# Reshaping a nanobody against a streptococcal Ltp family lipoprotein

The surface this nanobody covers on its target, an Ltp family lipoprotein from Streptococcus, is made of helices and adjoining loops, with hydrophobic side chains set among charged ones.

Target: MSKLGIYDQLTSDVEKYAAEDAQYAVDHLKANYKKAALKRAKSYYKIMHMSKQDIYDQLSNENGDKFTAEQAQYAIDHAKLDYKKSALEKAKSYKKTLDLSSDEIYEQLTSEHRAKFTTEEAQYTIDHLND

Starting nanobody: QVQLVESGGGLVQPGGSLRLSCAASGFTLSDYTMSWVRQAPGEGFEWVSSIILRGRTQDGDSAKGRFTTSRDDAKNTLYLQMSNLQPEDTGVYYCATTNDPLDRGLFNSWGQGTQVTVSS

Predicted starting complex, target first:
Amino acid sequence: MSKLGIYDQLTSDVEKYAAEDAQYAVDHLKANYKKAALKRAKSYYKIMHMSKQDIYDQLSNENGDKFTAEQAQYAIDHAKLDYKKSALEKAKSYKKTLDLSSDEIYEQLTSEHRAKFTTEEAQYTIDHLND
Amino acid sequence: QVQLVESGGGLVQPGGSLRLSCAASGFTLSDYTMSWVRQAPGEGFEWVSSIILRGRTQDGDSAKGRFTTSRDDAKNTLYLQMSNLQPEDTGVYYCATTNDPLDRGLFNSWGQGTQVTVSS
Repeated sequence: MSKLGIYDQLTSDVEKYAAEDAQYAVDHLKANYKKAALKRAKSYYKIMHMSKQDIYDQLSNENGDKFTAEQAQYAIDHAKLDYKKSALEKAKSYKKTLDLSSDEIYEQLTSEHRAKFTTEEAQYTIDHLND
Repeated sequence: QVQLVESGGGLVQPGGSLRLSCAASGFTLSDYTMSWVRQAPGEGFEWVSSIILRGRTQDGDSAKGRFTTSRDDAKNTLYLQMSNLQPEDTGVYYCATTNDPLDRGLFNSWGQGTQVTVSS
């Protein structure tokens, strides 16, 4: 992917799995792209605790993974992921690493240009963050 | 059309100062996490700093105590004020967008960079 040339060297974990997935997609251009998108979606969830909408947007990004809208939709529909759980893991990281308050965590989680979790998912995390 | 244009680089002596600018068009800077990253010749990219929600900043180890990240929402422009520059600060400086301040490698958009050279 085009942004890989500048950014792949900035991260260890994201660069490692993103590079592997990108090479797989390139090598299997005529292969089942829906299956590749699904594998990529599960990796984003497991490694980066991303929201459903953020995974969709990253999969279909012209400067990113470049899956079609249909392939990205297939991936999020079939991945069967628990986004309350990923929102909670993300919220814990914001508190631990960035020392965000509950209000800041909620805003970061729900903003449409940030983590893009639903309000229900974000409220769940606020209710359980100190458990 | 989303664009980021860095400027303000140049040649400075050790101990000198520079202010870099990143002009954004096609989107509102304050809606995103914005980062400065740099690349020294022959090296990988190094995260320098980010400005996250509500204008809070996060600094990488190389930036602490020397660099200040800010933005001007009216001009839709990100700034990096660099002071006490040293030769190891030489490189190309980029601004970039991300959705998440913990993600230092998934950038949605980036500029073409501005060269900073600190003479030995």

All structures and binding outcomes here come from computation, not measurement. Numbering is sequential along each chain, not by an antibody scheme. Each round makes replacements in the reference, the best nanobody so far.

## Round 1: aspartate 31 to glutamate, aspartate 103 to asparagine

Tighter, looser or the same?

Prediction: the same. In CDR1, Glu31 rests on target His113 as aspartate did. In CDR3, Asn103 stays against target Met48 and adds a hydrogen bond to Lys90, without evident benefit. The starting design remains the reference.

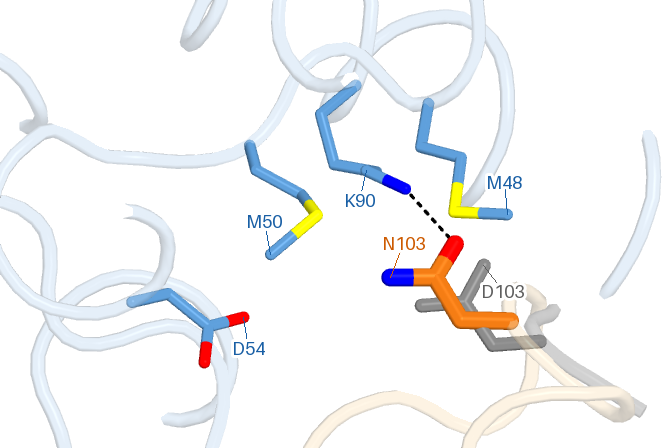
Aspartate 103 to asparagine near target Met48, Asp54 and Lys90, with the old side chain gray, the new orange and the target blue. Each close-up shows one of several predicted models, with close polar atoms joined by dashes; only those that persist from model to model count as bonds in the text.

## Round 2: leucine 53 to histidine, arginine 104 to phenylalanine

Suppose we order this variant: better or worse than the reference?

Prediction: far worse, with no reliable pose. CDR2's Leu53 had nestled against target Leu100, Glu104, Glu107 and Gln108, while the binder's Arg104 had no lasting contact. A polar ring may fit leucine's place poorly, though either replacement could be responsible.

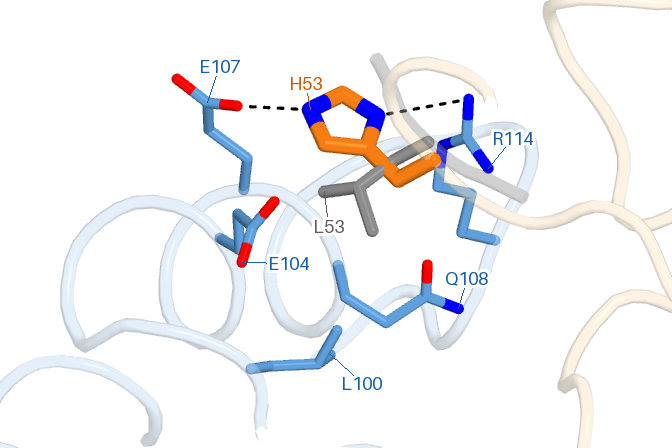
Leucine 53 to histidine near target Leu100, Glu104 and Glu107.

## Round 3: leucine 53 to tyrosine, phenylalanine 107 to glutamine

What is the verdict?

Prediction: strongly detrimental. Again no convincing complex emerges. Tyrosine may crowd leucine's site, or losing Phe107, which had no stable target contact, may unsettle CDR3.

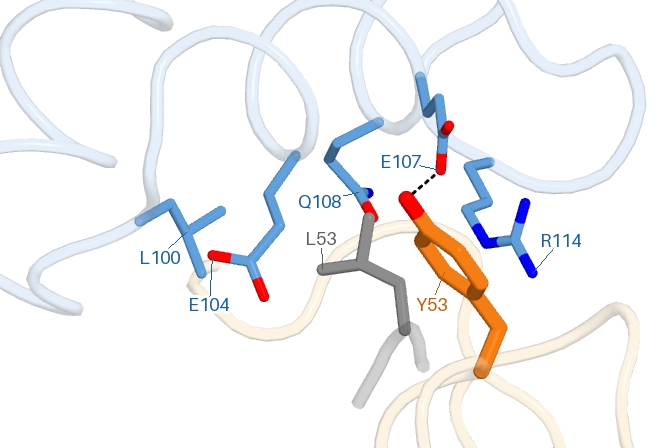
Leucine 53 to tyrosine near target Leu100, Glu107 and Gln108.

## Round 4: leucine 102 to valine, aspartate 103 to phenylalanine

Does this CDR3 pair improve recognition?

Prediction: no, recognition worsens. Leu102 lay across target Ser93, Tyr94, Thr97 and Leu98; the shorter valine only grazes Ser93. Phe103 leaves target Met48, and the binder's Asp100 loses Tyr94. New contacts elsewhere apparently cannot compensate.

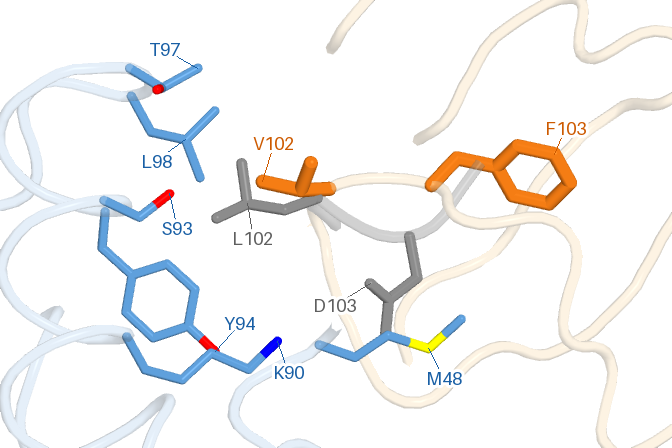
Leucine 102 to valine and aspartate 103 to phenylalanine near target Met48, Tyr94 and Leu98.

## Round 5: proline 101 to leucine, arginine 104 to lysine

What do these replacements do to binding?

Prediction: they impair it. Leu101 keeps proline's partners, target Tyr94, Leu98 and Gln108, and Lys104 remains uninvolved. However, the binder's Asn99 loses its backbone hydrogen bond to Gln108. Proline's rigidity may help shape CDR3.

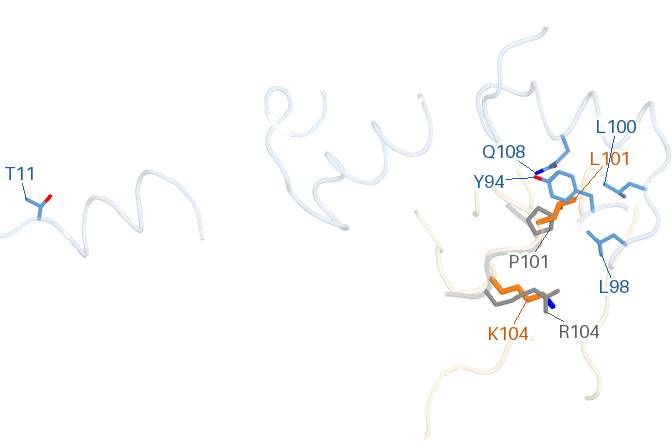
Proline 101 to leucine and arginine 104 to lysine, with target Tyr94, Leu98 and Gln108.

## Round 6: proline 101 to isoleucine, asparagine 108 to arginine

Do we expect a tighter hold, a looser one or no change?

Prediction: looser. Ile101 also keeps proline's partners. Where asparagine merely brushed the target, Arg108 forms a salt bridge with its Asp54 but approaches its positive Lys116. Repulsion, the missing proline or both may outweigh the bridge.

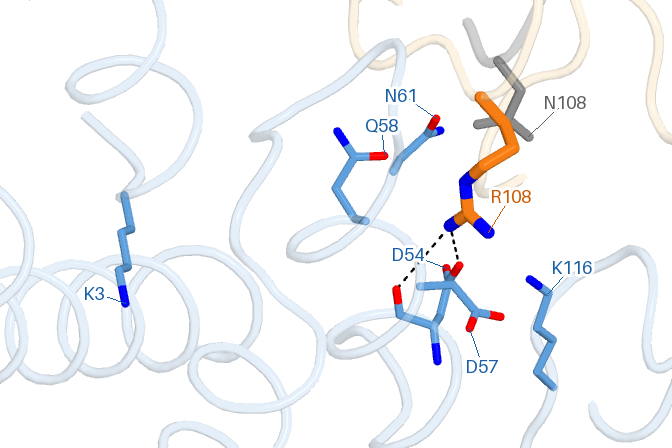
Asparagine 108 to arginine near target Asp54, Asp57 and Lys116.

## Round 7: arginine 56 to lysine, aspartate 100 to tryptophan

Would this variant be a better or worse order?

Prediction: far worse, without a dependable pose. CDR2's Arg56 had bonded to target Glu104 and the Leu98 backbone, and CDR3's Asp100 to target Lys90 and Tyr94. Lysine keeps the charge but offers fewer hydrogen bonds, and tryptophan cannot form a salt bridge. Either loss could matter.

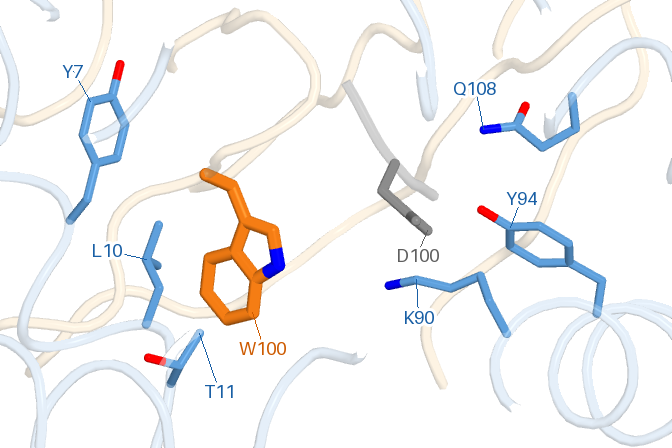
Aspartate 100 to tryptophan, overlaid on the earlier design's pose, near target Lys90 and Tyr94.

## Round 8: aspartate 31 to glutamate

Your verdict on this replacement alone?

Prediction: neutral. Either acid leans on target His113, so the extra length seems immaterial. The reference is still the starting design.

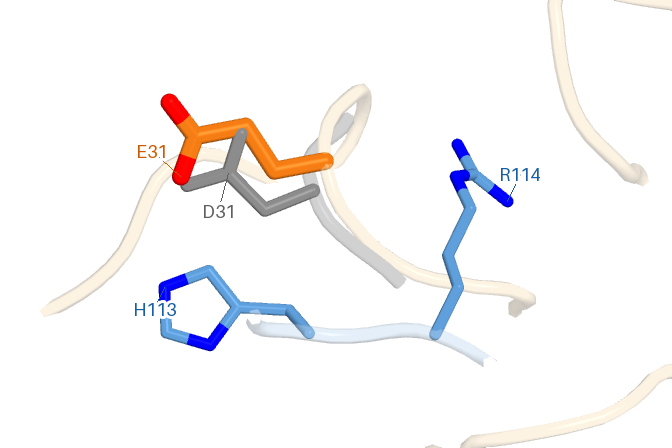
Aspartate 31 to glutamate near target His113 and Arg114.

## Round 9: threonine 98 to methionine, aspartate 103 to asparagine

Is the target recognized any better?

Prediction: yes, and this becomes the reference. Asn103 keeps target Met48, adds Met50 and hydrogen-bonds to Asp54 and Lys90. An amide can partner both acid and base. Met98 gives up threonine's faint touch on target His113, while the binder's Leu106 gains target Met50 and Gln58. Since Asn103 brought no gain in round 1, Met98 may help indirectly, but it is not tested alone.

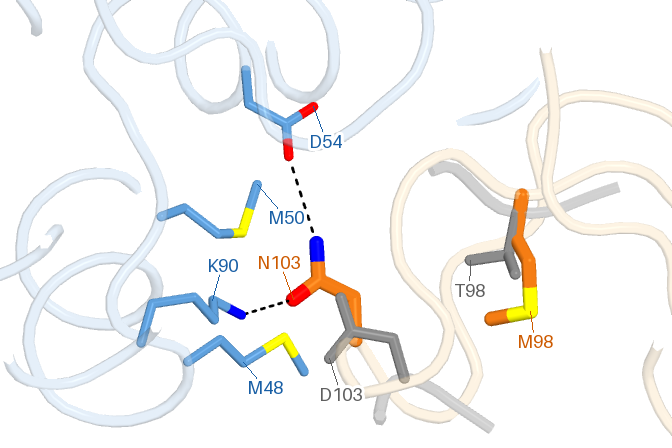
Aspartate 103 to asparagine and threonine 98 to methionine, with target Met48, Met50, Asp54 and Lys90.

## Round 10: leucine 53 to tyrosine, serine 109 to asparagine

How does binding respond?

Prediction: it weakens. Tyr53 hydrogen-bonds to target Glu107 and reaches Arg114 but abandons Leu100 and Gln108, and the binder's Arg54 loses its salt bridge to Glu107. Asn109, like serine, only skims target Asn63. The ring plausibly disturbs CDR2's fit.

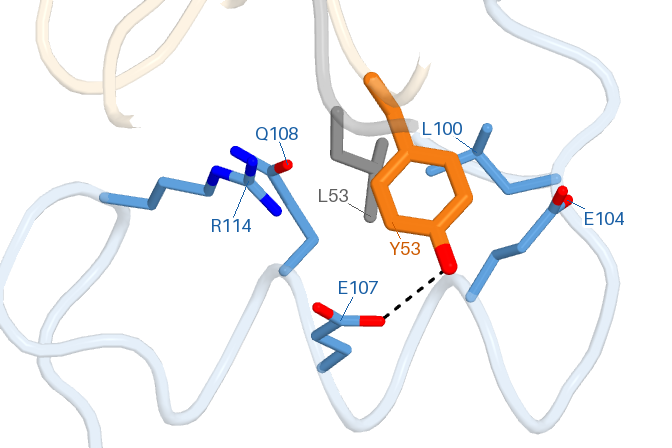
Leucine 53 to tyrosine near target Glu104, Glu107 and Arg114.

## Round 11: aspartate 31 to glutamate, asparagine 103 to phenylalanine

Is binding tighter, looser or unchanged?

Prediction: much looser. Glu31 stays on target His113. Phe103 keeps Met48 but loses Met50, and its ring cannot make asparagine's hydrogen bonds to Asp54 and Lys90. Glu31 was neutral alone, so phenylalanine is the likelier cause.

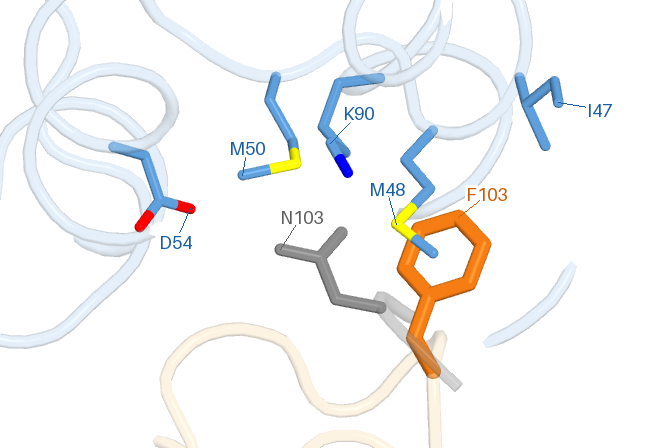
Asparagine 103 to phenylalanine near target Met48, Asp54 and Lys90.

## Round 12: serine 30 to asparagine

If we order this CDR1 variant, do we gain or lose?

Prediction: neither. The hydrogen bond to target Arg114 persists, as one would expect of a bond made by the binder's backbone. We keep the reference.

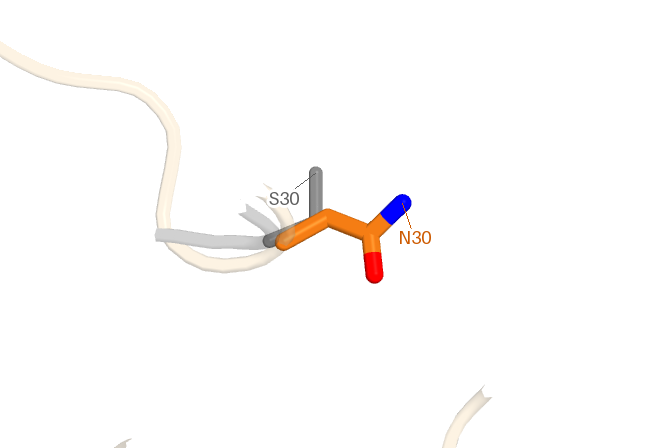
Serine 30 to asparagine, with no target residue close enough to draw.

## Round 13: asparagine 99 to serine

And the verdict here?

Prediction: beneficial, so Ser99 joins the reference. It keeps the hydrogen bond to target Asp54 but loses contact with Gln108 and Arg114, while the binder's Asn108 gains a backbone bond to target Asn61. A smaller side chain may let CDR3 settle, though the contacts do not clearly explain the gain.

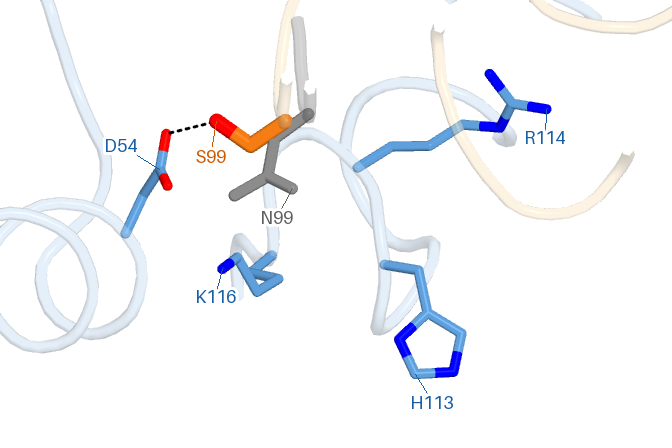
Asparagine 99 to serine near target Asp54 and Arg114.

## Round 14: arginine 56 to glutamine, asparagine 103 to aspartate

Does recognition improve with this pair?

Prediction: no, it declines. Neutral Gln56 forfeits the salt bridge to target Glu104 and the bonds to the target backbone, scarcely reaching Leu100. Asp103 bridges to target Lys90 but loses Met50 and Asp54, which shares its charge. Both may contribute.

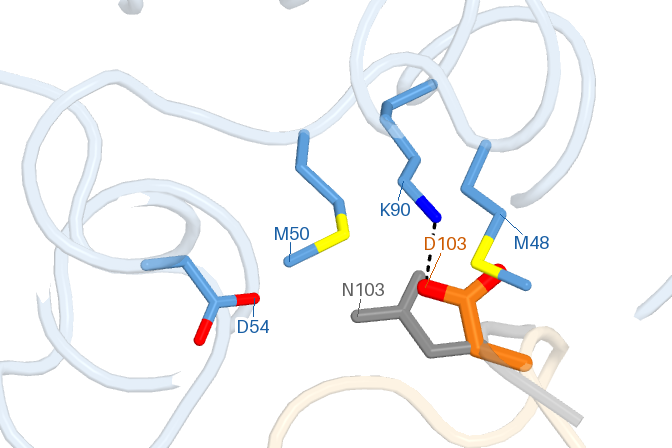
Asparagine 103 to aspartate near target Met50, Asp54 and Lys90.

## Round 15: leucine 106 to histidine

What happens to binding?

Prediction: it is impaired. Leu106 sat against target Tyr44, Met48, Met50 and Gln58. Histidine adds a hydrogen bond to Gln58 but loses Met50, and the binder's Asn103 loses Met50 and Asp54. This largely hydrophobic patch seems to prefer leucine.

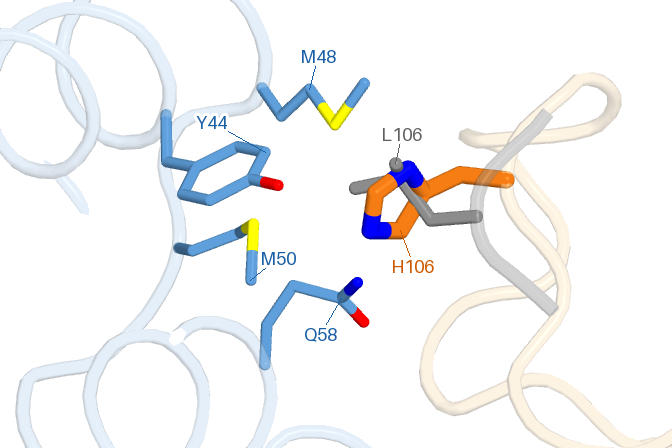
Leucine 106 to histidine near target Tyr44, Met48, Met50 and Gln58.

## Round 16: aspartate 31 to glutamate, leucine 102 to isoleucine

Tighter, looser or much the same?

Prediction: looser. Glu31 again keeps target His113. Ile102 retains target Tyr94 and Leu98 but trades Ser93 and Thr97 for Lys90, and the binder's Asn103 slips from Met50 and Asp54. Like valine, isoleucine branches near the backbone, which may suit this site poorly.

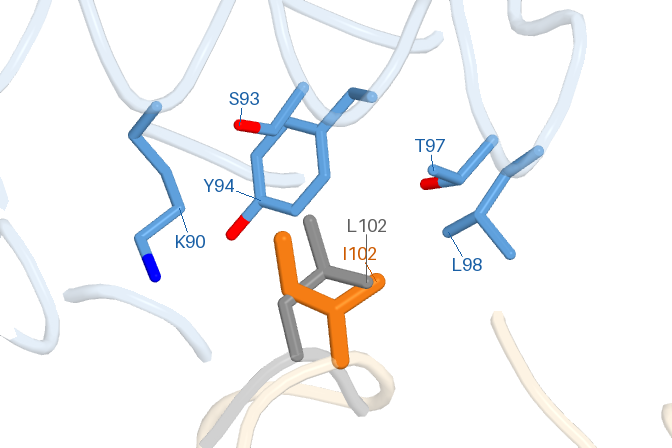
Leucine 102 to isoleucine near target Ser93, Tyr94, Thr97 and Leu98.

## Round 17: leucine 53 to phenylalanine, serine 99 to lysine

Should we expect better or worse from ordering this one?

Prediction: far worse, and no trustworthy pose is found. Another ring takes leucine's place by target Leu100, while a long cation replaces the serine bonded to target Asp54, near positive Arg114 and Lys116. Crowding or repulsion is plausible, but we cannot separate the replacements.

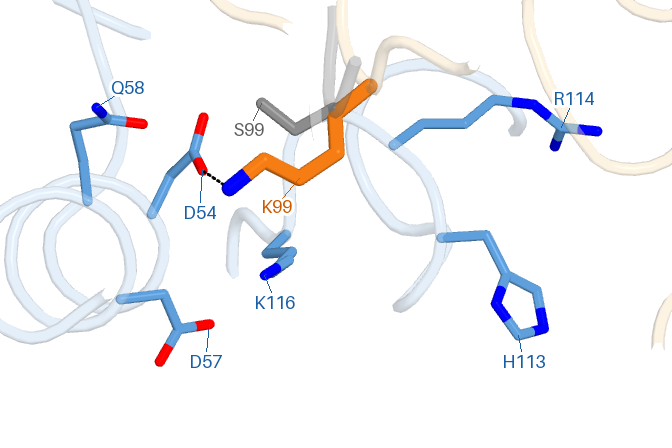
Serine 99 to lysine near target Asp54, Arg114 and Lys116.

## Round 18: methionine 34 to valine, phenylalanine 107 to tyrosine

What verdict would you give?

Prediction: beneficial, and both enter the reference. Neither methionine nor valine at CDR1 position 34 holds the target. Tyr107 brushes target Asn61, as phenylalanine did, and now Asn63. Such faint contacts do not explain the gain.

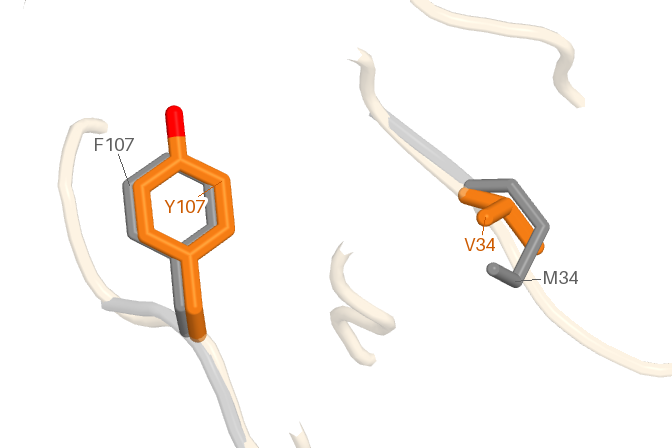
Phenylalanine 107 to tyrosine and methionine 34 to valine, with no target residue close enough to draw.

## What does this target want?

The best design, from round 18, carries Val34, Met98, Ser99, Asn103 and Tyr107. It has a confidently modelled interface and is predicted to bind far better than the start.

Final nanobody: QVQLVESGGGLVQPGGSLRLSCAASGFTLSDYTVSWVRQAPGEGFEWVSSIILRGRTQDGDSAKGRFTTSRDDAKNTLYLQMSNLQPEDTGVYYCATMSDPLNRGLYNSWGQGTQVTVSS

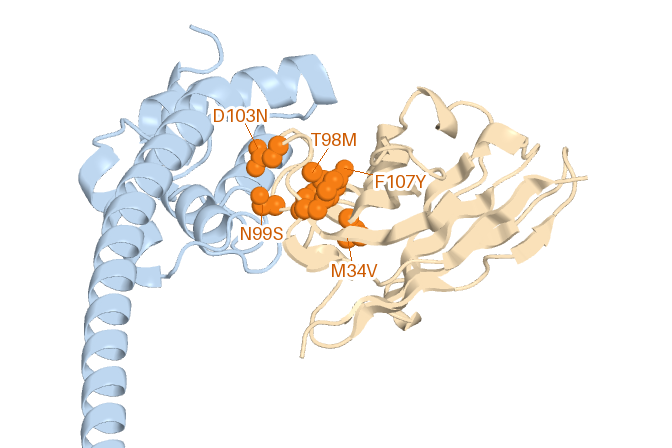
The final complex, with the target pale blue, the nanobody pale orange and the replaced side chains as orange spheres.

The predictions favor leucine at binder positions 53, 102 and 106, against the target patches around Leu100, Tyr94 and Met48 respectively. They favor keeping the salt bridges from Arg54 and Arg56 to target Glu107 and Glu104, and from Asp100 to target Lys90. Near target Asp54, they favor compact, neutral hydrogen-bonding side chains: Ser99 and Asn103. CDR1 holds target His113 and Arg114 and tolerates the conservative replacements tried at 30 and 31.

They argue against rings at 53 or 103, histidine at 106, valine or isoleucine at 102, and giving up Pro101, although most of that evidence comes from paired replacements. A new hydrogen bond or salt bridge is no guarantee of better predicted binding when the surrounding fit suffers.